# Antibody Fv design against circadian clock protein KaiB

The target was the circadian clock protein KaiB from Planctomycetia.

Target sequence: MGEYTFTLYVAGDGELATRALANFDRLVRSRLPGRCTLTIVDVLRDPAAARRDRVVATPMLVRERPGPVIKILGDLSQDAKALNQLGLDGPAATPAGRAGSQGEDEV

Starting Fv, numbered sequentially along each chain: VH: QVQLQQSGAELVKPGASVKISCKASGYIFTVFSINWVKQRPGKGLEWIGQIDTKDGKTNYNGKFKGKATLTADKSSSTAYMQFSSLTSEDSAVYFCARALGIDFGYFSYWGQGTTLTVSS VL: DIQMTQTTSSLSASLGDRVSISCRASQDIDDDLNWYQQKPDGTVKLLIHYADKLQSGVPSRFSGSGFGTDYSLTITNLEQEDIATYFCQQGDELPYTFGAGTKLEIK

The predicted pose of the binder on its target:
């Protein structure tokens, strides 16, 4: 079980769903290896879940944990905005074990 | 345009092994799962199993456990199904098919099928 | 395993007709019922997913209905291109299972 839990609401398996899933992998999963889980909900199959979670449009990414709950509309194509909304754009979001030009927190 | 292009027909002897490929194009391979389906004349369609193309997790129909092995190669966008210890009961057309993920049981796009003939 | 039954193995109809193909599951499958078309050349195409959701690109003369254990595919205004075998399939639990198929011929 990962420290972060996400749900991605999609409507079928078309281009918007494909882009949202690919962008999640590129932006979020890559920064949280082994630390996150993603559940996919197809609102065409499960409209009750969409209503319970007040899904207003698809695709929509929901960070369930850690709190507070964060909802991001669209396909996550705007990298900086998505990362900022999820709190993954700060120095602590830099992948562990990489040495580079950015300072480490202990210094 | 989404396309699943399968490898060509195979003619093999009983006891042999075979590996059928399914090359995906027109979409991002690691976003969707691949399912495999067997079709024998007069026997309908049987689901063999599925693979999550991102992490390689598999689920098999118990009927095909130990017979079929599913793998995926992200770098070539290709899924594989390998059979071992072939018998005439394995003669069939085999399809690969795409699903949204391993928790989703509808197959939106299908390969063209690969005919396997096991003959002594 | 969930058994899927299509009691009609073949069906003859005329151009312009309306036909329905029945499918019964051995237990409630919570509307997770899909319909596929296999053309004479062997190509397979998804028509309907989740009982009544028309797949993108499928003509609106195809429709699905049913609930619980009893489902049907309806084709209106039959066209020559509708010559095919039609399979139902449940996606509710593993292993996924198919009906035996209903072959449609145009006389």
């Amino acid at each position: 079980m990962g420290e972060y839990t996400f749900t991605l609401y999609v409507a079928g398996d078309g281009e918007l769903a494909t882009r949202a899933l690919a962008n999640f992998d590129r932006l979020v999963r890559s920064r949280l290896p082994g630390r996150c889980t993603l559940t996919i909900v197809d609102v065409l199959r499960d409209p009750a879940a969409a209503r319970r979670d007040r899904v207003v449009a698809t695709p929509m990414l929901v960070r369930e944990r850690p709190g507070p709950v964060i909802k991001i509309l669209g396909d996550l194509s705007q990298d900086a905005k998505a990362l900022n909304q999820l709190g993954l754009d700060g120095p602590a979001a830099t992948p562990a074990g990489r040495a580079g030009s950015q300072g480490e927190d202990e210094v | 345009q989404v396309q699943l292009q399968q490898s060509g027909a195979e003619l093999v002897k009983p006891g042999a092994s075979v590996k059928i490929s399914c090359k995906a194009s027109g979409y991002i391979f690691t976003v969707f799962s691949i399912n495999w389906v067997k079709q024998r004349p007069g026997k309908g369609l049987e689901w063999i199993g599925q693979i999550d193309t991102k992490d390689g997790k598999t689920n098999y129909n118990g009927k095909f456990k130990g017979k079929a092995t599913l793998t995926a190669d992200k770098s070539s966008s290709t899924a594989y199904m390998q059979f071992s210890s072939l018998t005439s009961e394995d003669s069939a057309v085999y399809f690969c098919a795409r699903a949204l993920g391993i928790d989703f049981g509808y197959f939106s796009y299908w390969g063209q099928g690969t005919t396997l003939t096991v003959s002594s | 395993d969930i058994q899927m039954t299509q009691t009609t193995s073949s069906l003859s109809a005329s151009l312009g007709d309306r036909v329905s193909i029945s499918c019964r599951a051995s237990q409630d499958i919570d509307d997770d019922l899909n319909w596929y078309q296999q053309k004479p050349d062997g190509t397979v195409k998804l028509l309907i997913h989740y009982a009544d959701k028309l797949q993108s690109g499928v003509p609106s003369r195809f429709s699905g209905s049913g609930f619980g254990t009893d489902y049907s595919l309806t084709i209106t205004n039959l066209e020559q291109e509708d010559i095919a075998t039609y399979f139902c399939q449940q996606g509710d639990e593993l292993p996924y299972t198919f009906g035996a198929g209903t072959k449609l011929e145009i006389k």

Every structure and binding effect described here is a computational prediction, not a measurement.

Trial 1. Note on VH isoleucine 102 to phenylalanine: predicted binding went up. Neither side chain at this CDR-H3 position made lasting contact with the target, although VL Asp92 gained a salt bridge to the target's Arg45. Any benefit was presumably indirect, perhaps through loop shape. VH Phe102 was carried forward.

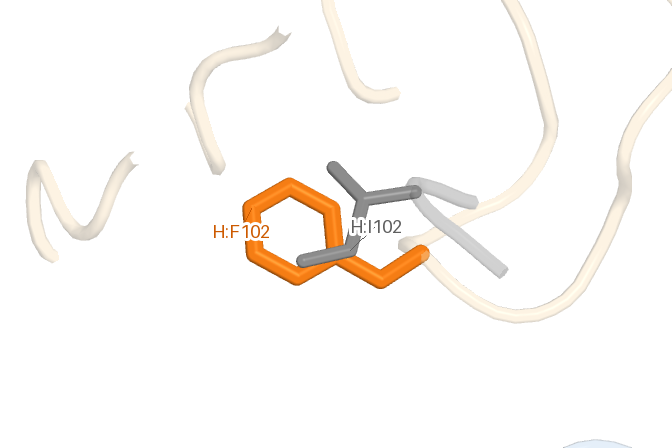
VH isoleucine 102 to phenylalanine, with the old side chain gray and the new one orange; target residues, blue in close-ups, are too distant to appear. Each close-up shows one of several predicted models, with close polar atoms joined by dashes; the description keeps to bonds found in a majority of the models.

Trial 2. Computed for VH arginine 98 to lysine with VL tyrosine 50 to lysine: much weaker binding. VH Arg98 (CDR-H3) had formed a salt bridge with the target's Asp13. VL Tyr50 (CDR-L2) had hydrogen-bonded to the target's Asp42 and lain against Leu44 and Arg45. The variant could not be placed reliably. Trading that ring for a positive charge beside Arg45 may have hurt, but neither substitution was tested alone.

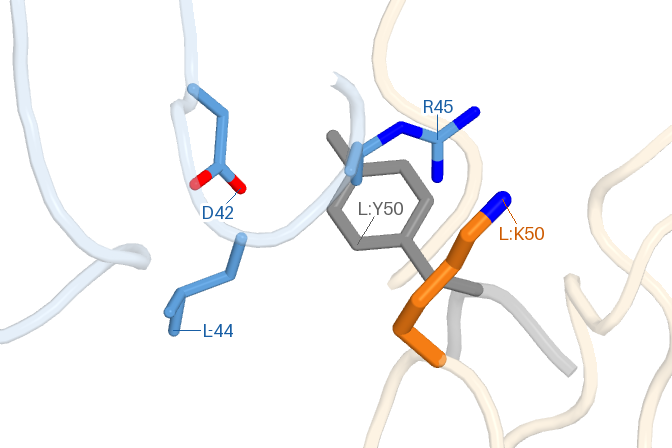
VL tyrosine 50 to lysine, with target Asp42, Leu44 and Arg45.

Trial 3. Flagging VH leucine 100 to phenylalanine with VH serine 108 to phenylalanine: probably far looser than the running best. In CDR-H3, VH Phe100 kept leucine's contacts with the target's Asp13, Leu21 and Ile40 and also reached Val10, Gly12 and Ala17. VH Phe108 touched the target's Asp13 but could not make serine's hydrogen bond to it. The binder shifted, suggesting that the two rings together did not fit the earlier arrangement.

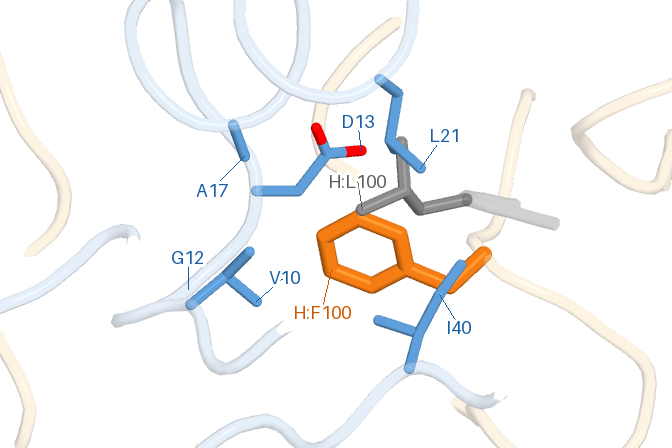
VH leucine 100 to phenylalanine, with target Val10, Gly12, Asp13, Ala17, Leu21 and Ile40.

Trial 4. Note on VH phenylalanine 104 to lysine with VL aspartate 92 to glutamate: predicted binding went down. VH Phe104 (CDR-H3) had covered the target's Val10, Gly12, Asp13 and Asp42, whereas lysine met only Ile40, hydrogen-bonding to its backbone. VL Glu92 (CDR-L3) merely grazed the target's Arg45, losing aspartate's salt bridge. VL Asp31 also replaced VL Asp32 as a partner for that arginine. Either substitution could have caused the decline.

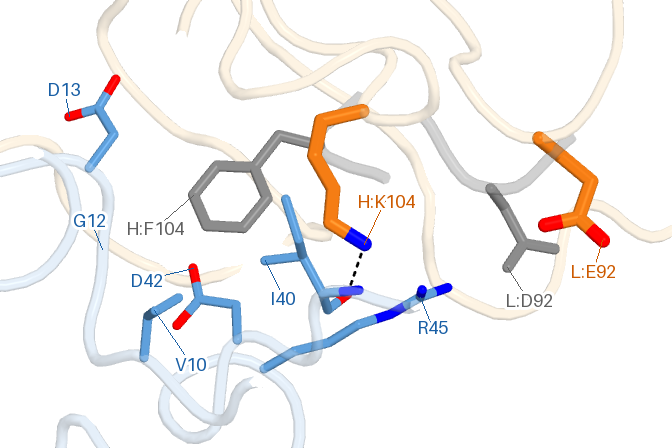
VH phenylalanine 104 to lysine and VL aspartate 92 to glutamate, with target Val10, Gly12, Asp13, Ile40, Asp42 and Arg45.

Trial 5. Computed for VH arginine 98 to proline, VH serine 108 to alanine and VL aspartate 32 to phenylalanine: much weaker binding. No dependable complex emerged. The VH substitutions removed the groups that bonded to the target's Asp13, and VL Phe32 (CDR-L1) could not replace aspartate's salt bridge to the target's Arg45. Losing polar partners at both sites was a plausible cause.

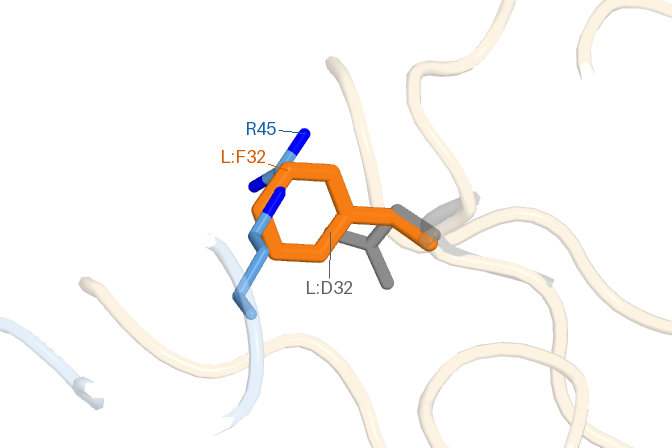
VL aspartate 32 to phenylalanine, overlaid on the earlier design's pose, with target Arg45.

Trial 6. Flagging VH phenylalanine 32 to tyrosine, VL aspartate 32 to tyrosine and VL tyrosine 50 to leucine: probably far looser than the running best. The binder's position became uncertain. VH Phe32 (CDR-H1) had rested against the target's Asp13. The VL substitutions removed the charge paired with the target's Arg45 and the hydroxyl available to Asp42, which may have undone the VL side of the interface.

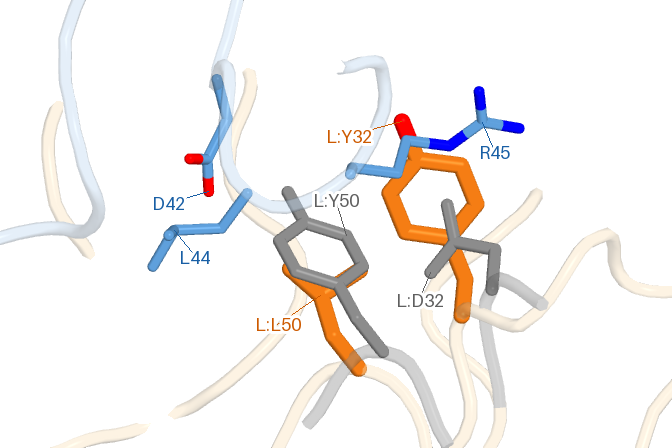
VL tyrosine 50 to leucine and VL aspartate 32 to tyrosine, with target Asp42, Leu44 and Arg45.

Trial 7. Note on VH phenylalanine 104 to glutamate: predicted binding fell sharply. This substitution alone left the binder without a reliable placement. It exchanged a ring for a negative charge near the target's Asp13 and Asp42, inviting repulsion. Since the lysine variant had also lost ground, the position probably needed a broad nonpolar surface more than either charge.

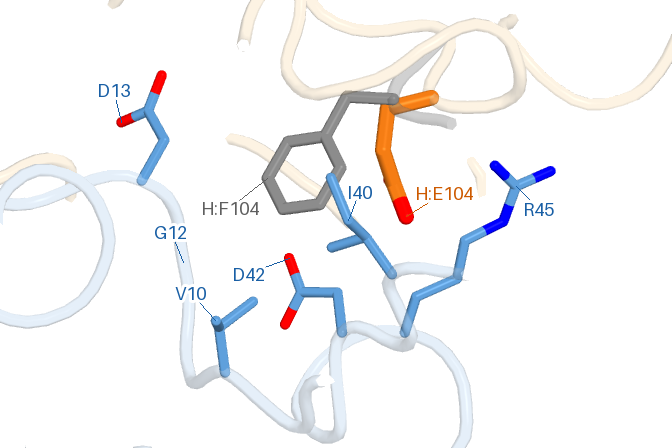
VH phenylalanine 104 to glutamate, with target Val10, Gly12, Asp13, Ile40, Asp42 and Arg45.

Trial 8. Computed for VH arginine 98 to histidine with VL aspartate 32 to glutamate: much weaker binding. The complex could not be modelled with confidence. Histidine, shorter and mostly neutral, was an unlikely stand-in for the salt bridge to the target's Asp13. Glutamate preserved the charge facing the target's Arg45 but lengthened its reach. Their separate effects remained unknown.

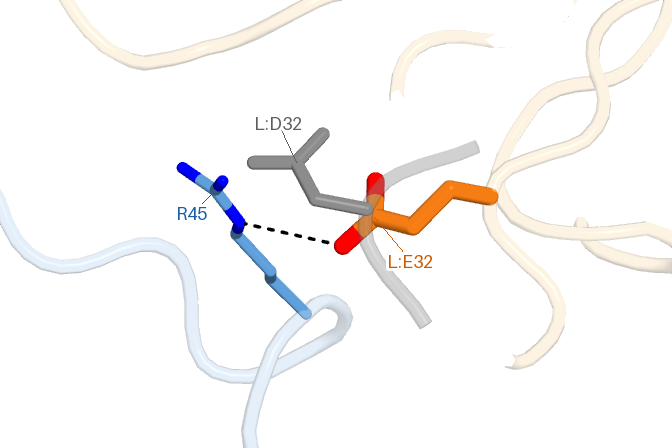
VL aspartate 32 to glutamate, with target Arg45.

Trial 9. Flagging VH glycine 105 to asparagine with VL aspartate 31 to asparagine: probably tighter than the running best. Neither position, in CDR-H3 and CDR-L1 respectively, engaged the target steadily before or after. The salt bridges from VH Arg98 to the target's Asp13 and from VL Asp92 to its Arg45 disappeared, so the contacts did not explain the gain. Both asparagines were carried forward.

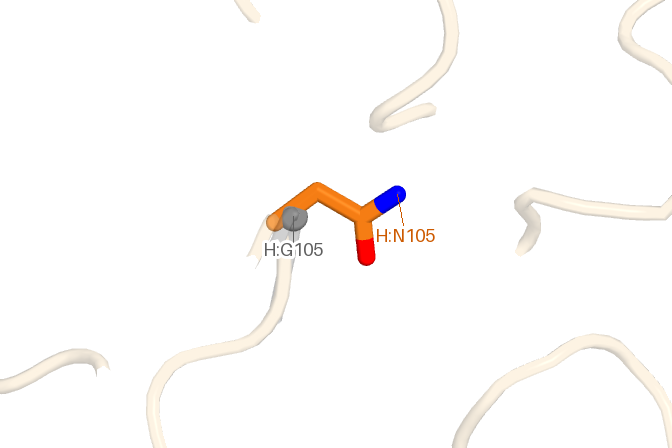
VH glycine 105 to asparagine, with no target residue near enough to draw.

Trial 10. Note on VH serine 108 to histidine: predicted binding dropped steeply. Serine had hydrogen-bonded to the target's Asp13, and with histidine no trustworthy arrangement was found. The ring may have crowded that target loop, as phenylalanine may have done in trial 3.

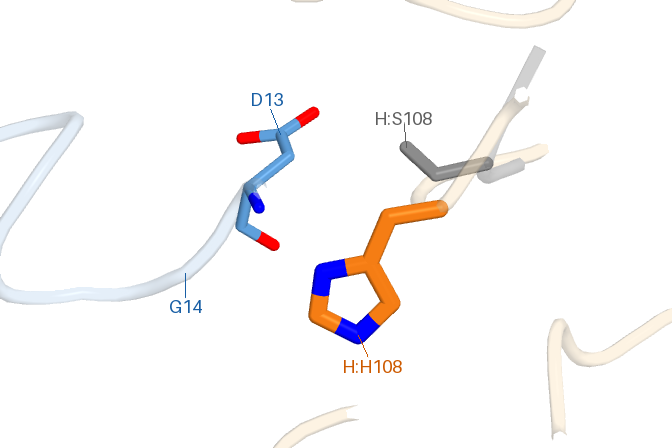
VH serine 108 to histidine, with target Asp13 and Gly14.

Trial 11. Computed for VH phenylalanine 32 to valine: much weaker binding. The ring had touched the target's Asp13 and Thr18, and valine, apparently too short, held neither. VH Ile28 and VH Val31 also lost touch with Thr18. VH Arg98 bonded to both vacated target residues, but this did not compensate.

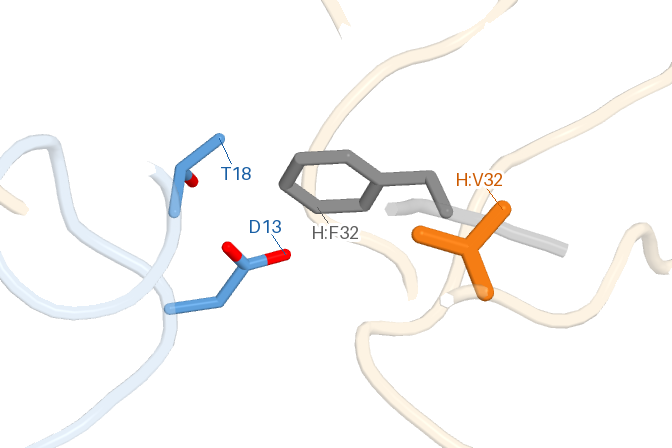
VH phenylalanine 32 to valine, with target Asp13 and Thr18.

Trial 12. Flagging VH valine 31 to leucine: probably far looser than the running best. This CDR-H1 valine had sat against Thr18, Leu21 and Ala22 on a target helix. Leucine met the target's Leu21 and Asp25 instead, and the binder shifted. In these surroundings, the longer side chain seemed to displace the loop along the helix.

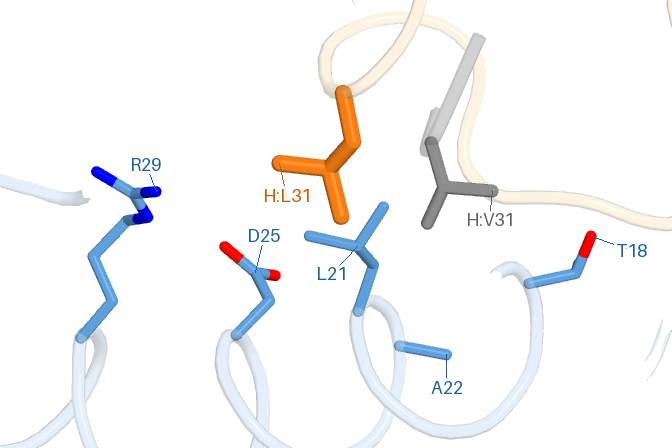
VH valine 31 to leucine, with target Thr18, Leu21, Ala22, Asp25 and Arg29.

Trial 13. Note on VH tyrosine 106 to glutamine with VL aspartate 30 to glutamate: predicted binding went far down. The variant had no convincing placement. VH Tyr106 (CDR-H3) had only brushed the target's Gly12, Asp13 and Asp42, and VL Asp30 (CDR-L1) had made no lasting contact. Such sparse contacts did not account for the loss, though the tyrosine may have supported its loop.

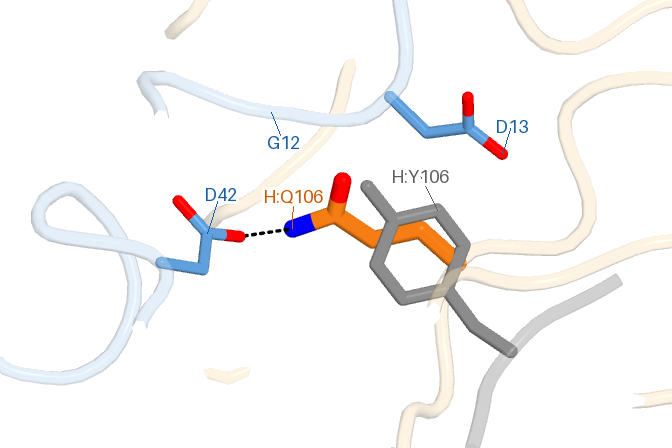
VH tyrosine 106 to glutamine, with target Gly12, Asp13 and Asp42.

Trial 14. Computed for VL tyrosine 50 to tryptophan: weaker binding. Tryptophan stayed against the target's Arg45 but lost Leu44 and Asp42, including the hydrogen bond. VH Tyr106 took over bonding to Asp42 and VL Lys53 reached Leu44, without making up the difference. Tyrosine's size and hydroxyl apparently suited this spot better.

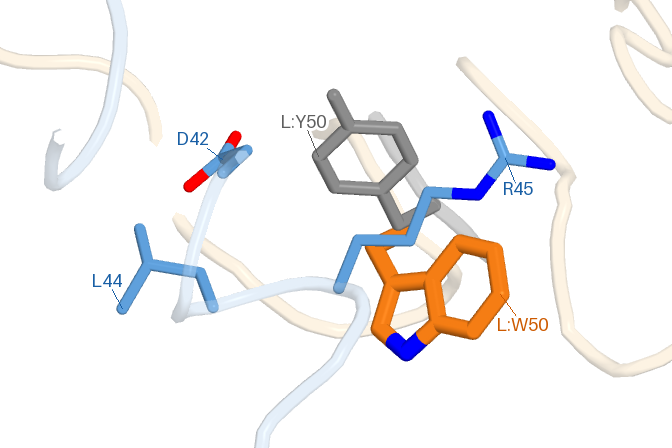
VL tyrosine 50 to tryptophan, with target Asp42, Leu44 and Arg45.

Trial 15. Flagging VH valine 31 to leucine, VH lysine 54 to tyrosine and VH leucine 100 to phenylalanine: probably tighter than the running best. This time VH Leu31 kept the target's Thr18, Leu21 and Ala22. VH Tyr54 (CDR-H2) lay against the target's Asp25 and Arg29, giving up lysine's salt bridge to the former but relieving the like-charge approach to the latter. VH Phe100 extended leucine's contacts from the target's Asp13 and Leu21 to Val10, Ala17, Thr18 and Ile40, a largely nonpolar patch. VH Ser108 lost its hydrogen bond.

No substitution could take sole credit, and leucine's poor showing alone suggested that it depended on its companions. All three were carried forward.

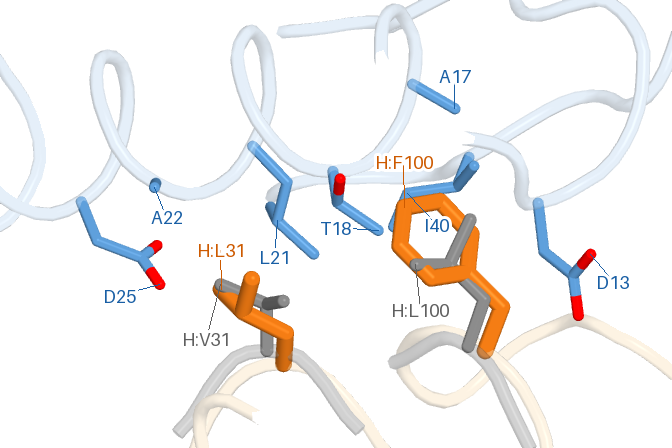
VH leucine 100 to phenylalanine and VH valine 31 to leucine, with target Asp13, Ala17, Thr18, Leu21, Ala22, Asp25 and Ile40.

Trial 16. Note on VH tyrosine 54 to phenylalanine with VH aspartate 103 to tyrosine: predicted binding fell heavily. VH Phe54 kept the target's Asp25 and Arg29. VH Asp103 (CDR-H3) had lain along the target's strand at Thr39 and Ile40, hydrogen-bonding to the Ile40 backbone, whereas tyrosine only skimmed Leu38. Losing that strand contact was the likelier cause, though it was not isolated.

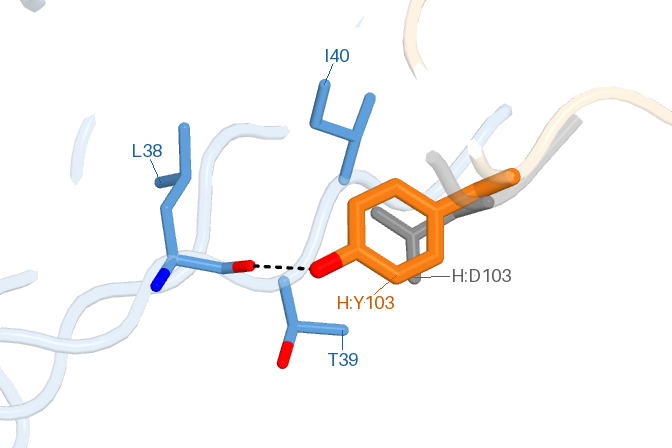
VH aspartate 103 to tyrosine, with target Leu38, Thr39 and Ile40.

Trial 17. Computed for VH leucine 31 to tyrosine: much weaker binding. Tyrosine touched the same target residues, Thr18, Leu21 and Ala22. However, VH Tyr54 lost contact with the target's Asp25, and VH Asp103 no longer nestled against Thr39 and Ile40. The bulkier ring may have pushed its neighbours out of place.

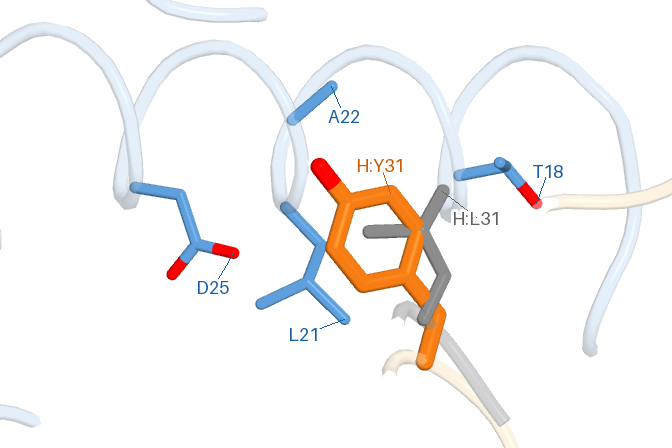
VH leucine 31 to tyrosine, with target Thr18, Leu21, Ala22 and Asp25.

The best design overall came from trial 15. It carried VH Leu31, Tyr54, Phe100, Phe102 and Asn105, plus VL Asn31. It had a confidently modelled interface and was predicted to bind far better than the start.

Final sequence: VH: QVQLQQSGAELVKPGASVKISCKASGYIFTLFSINWVKQRPGKGLEWIGQIDTYDGKTNYNGKFKGKATLTADKSSSTAYMQFSSLTSEDSAVYFCARAFGFDFNYFSYWGQGTTLTVSS VL: DIQMTQTTSSLSASLGDRVSISCRASQDIDNDLNWYQQKPDGTVKLLIHYADKLQSGVPSRFSGSGFGTDYSLTITNLEQEDIATYFCQQGDELPYTFGAGTKLEIK

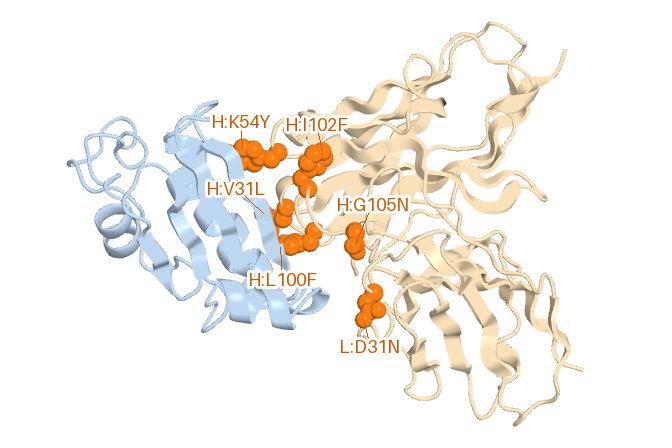
The final complex, with the target pale blue, the binder pale orange and side chains that differ from the start as orange spheres.

For this target, the predictions favored aromatic rings at VH 100 and 104, covering the target's surface around Val10, Asp13, Leu21 and Ile40, with aspartate at VH 103 bonding to the strand backbone. Along the target's helix, they favored phenylalanine at VH 32 and an aliphatic side chain at VH 31, where leucine helped only as a package with VH Tyr54 and Phe100. In VL, they favored keeping Tyr50 against the target's Asp42 and Leu44, and Asp32 paired with its Arg45.

The predictions argued against charge at VH 104, rings at VH 108, valine at VH 32, tyrosine at VH 31 and tryptophan at VL 50. Replacing VH Arg98 also called for caution: although its salt bridge proved dispensable, every combination that changed it fared far worse.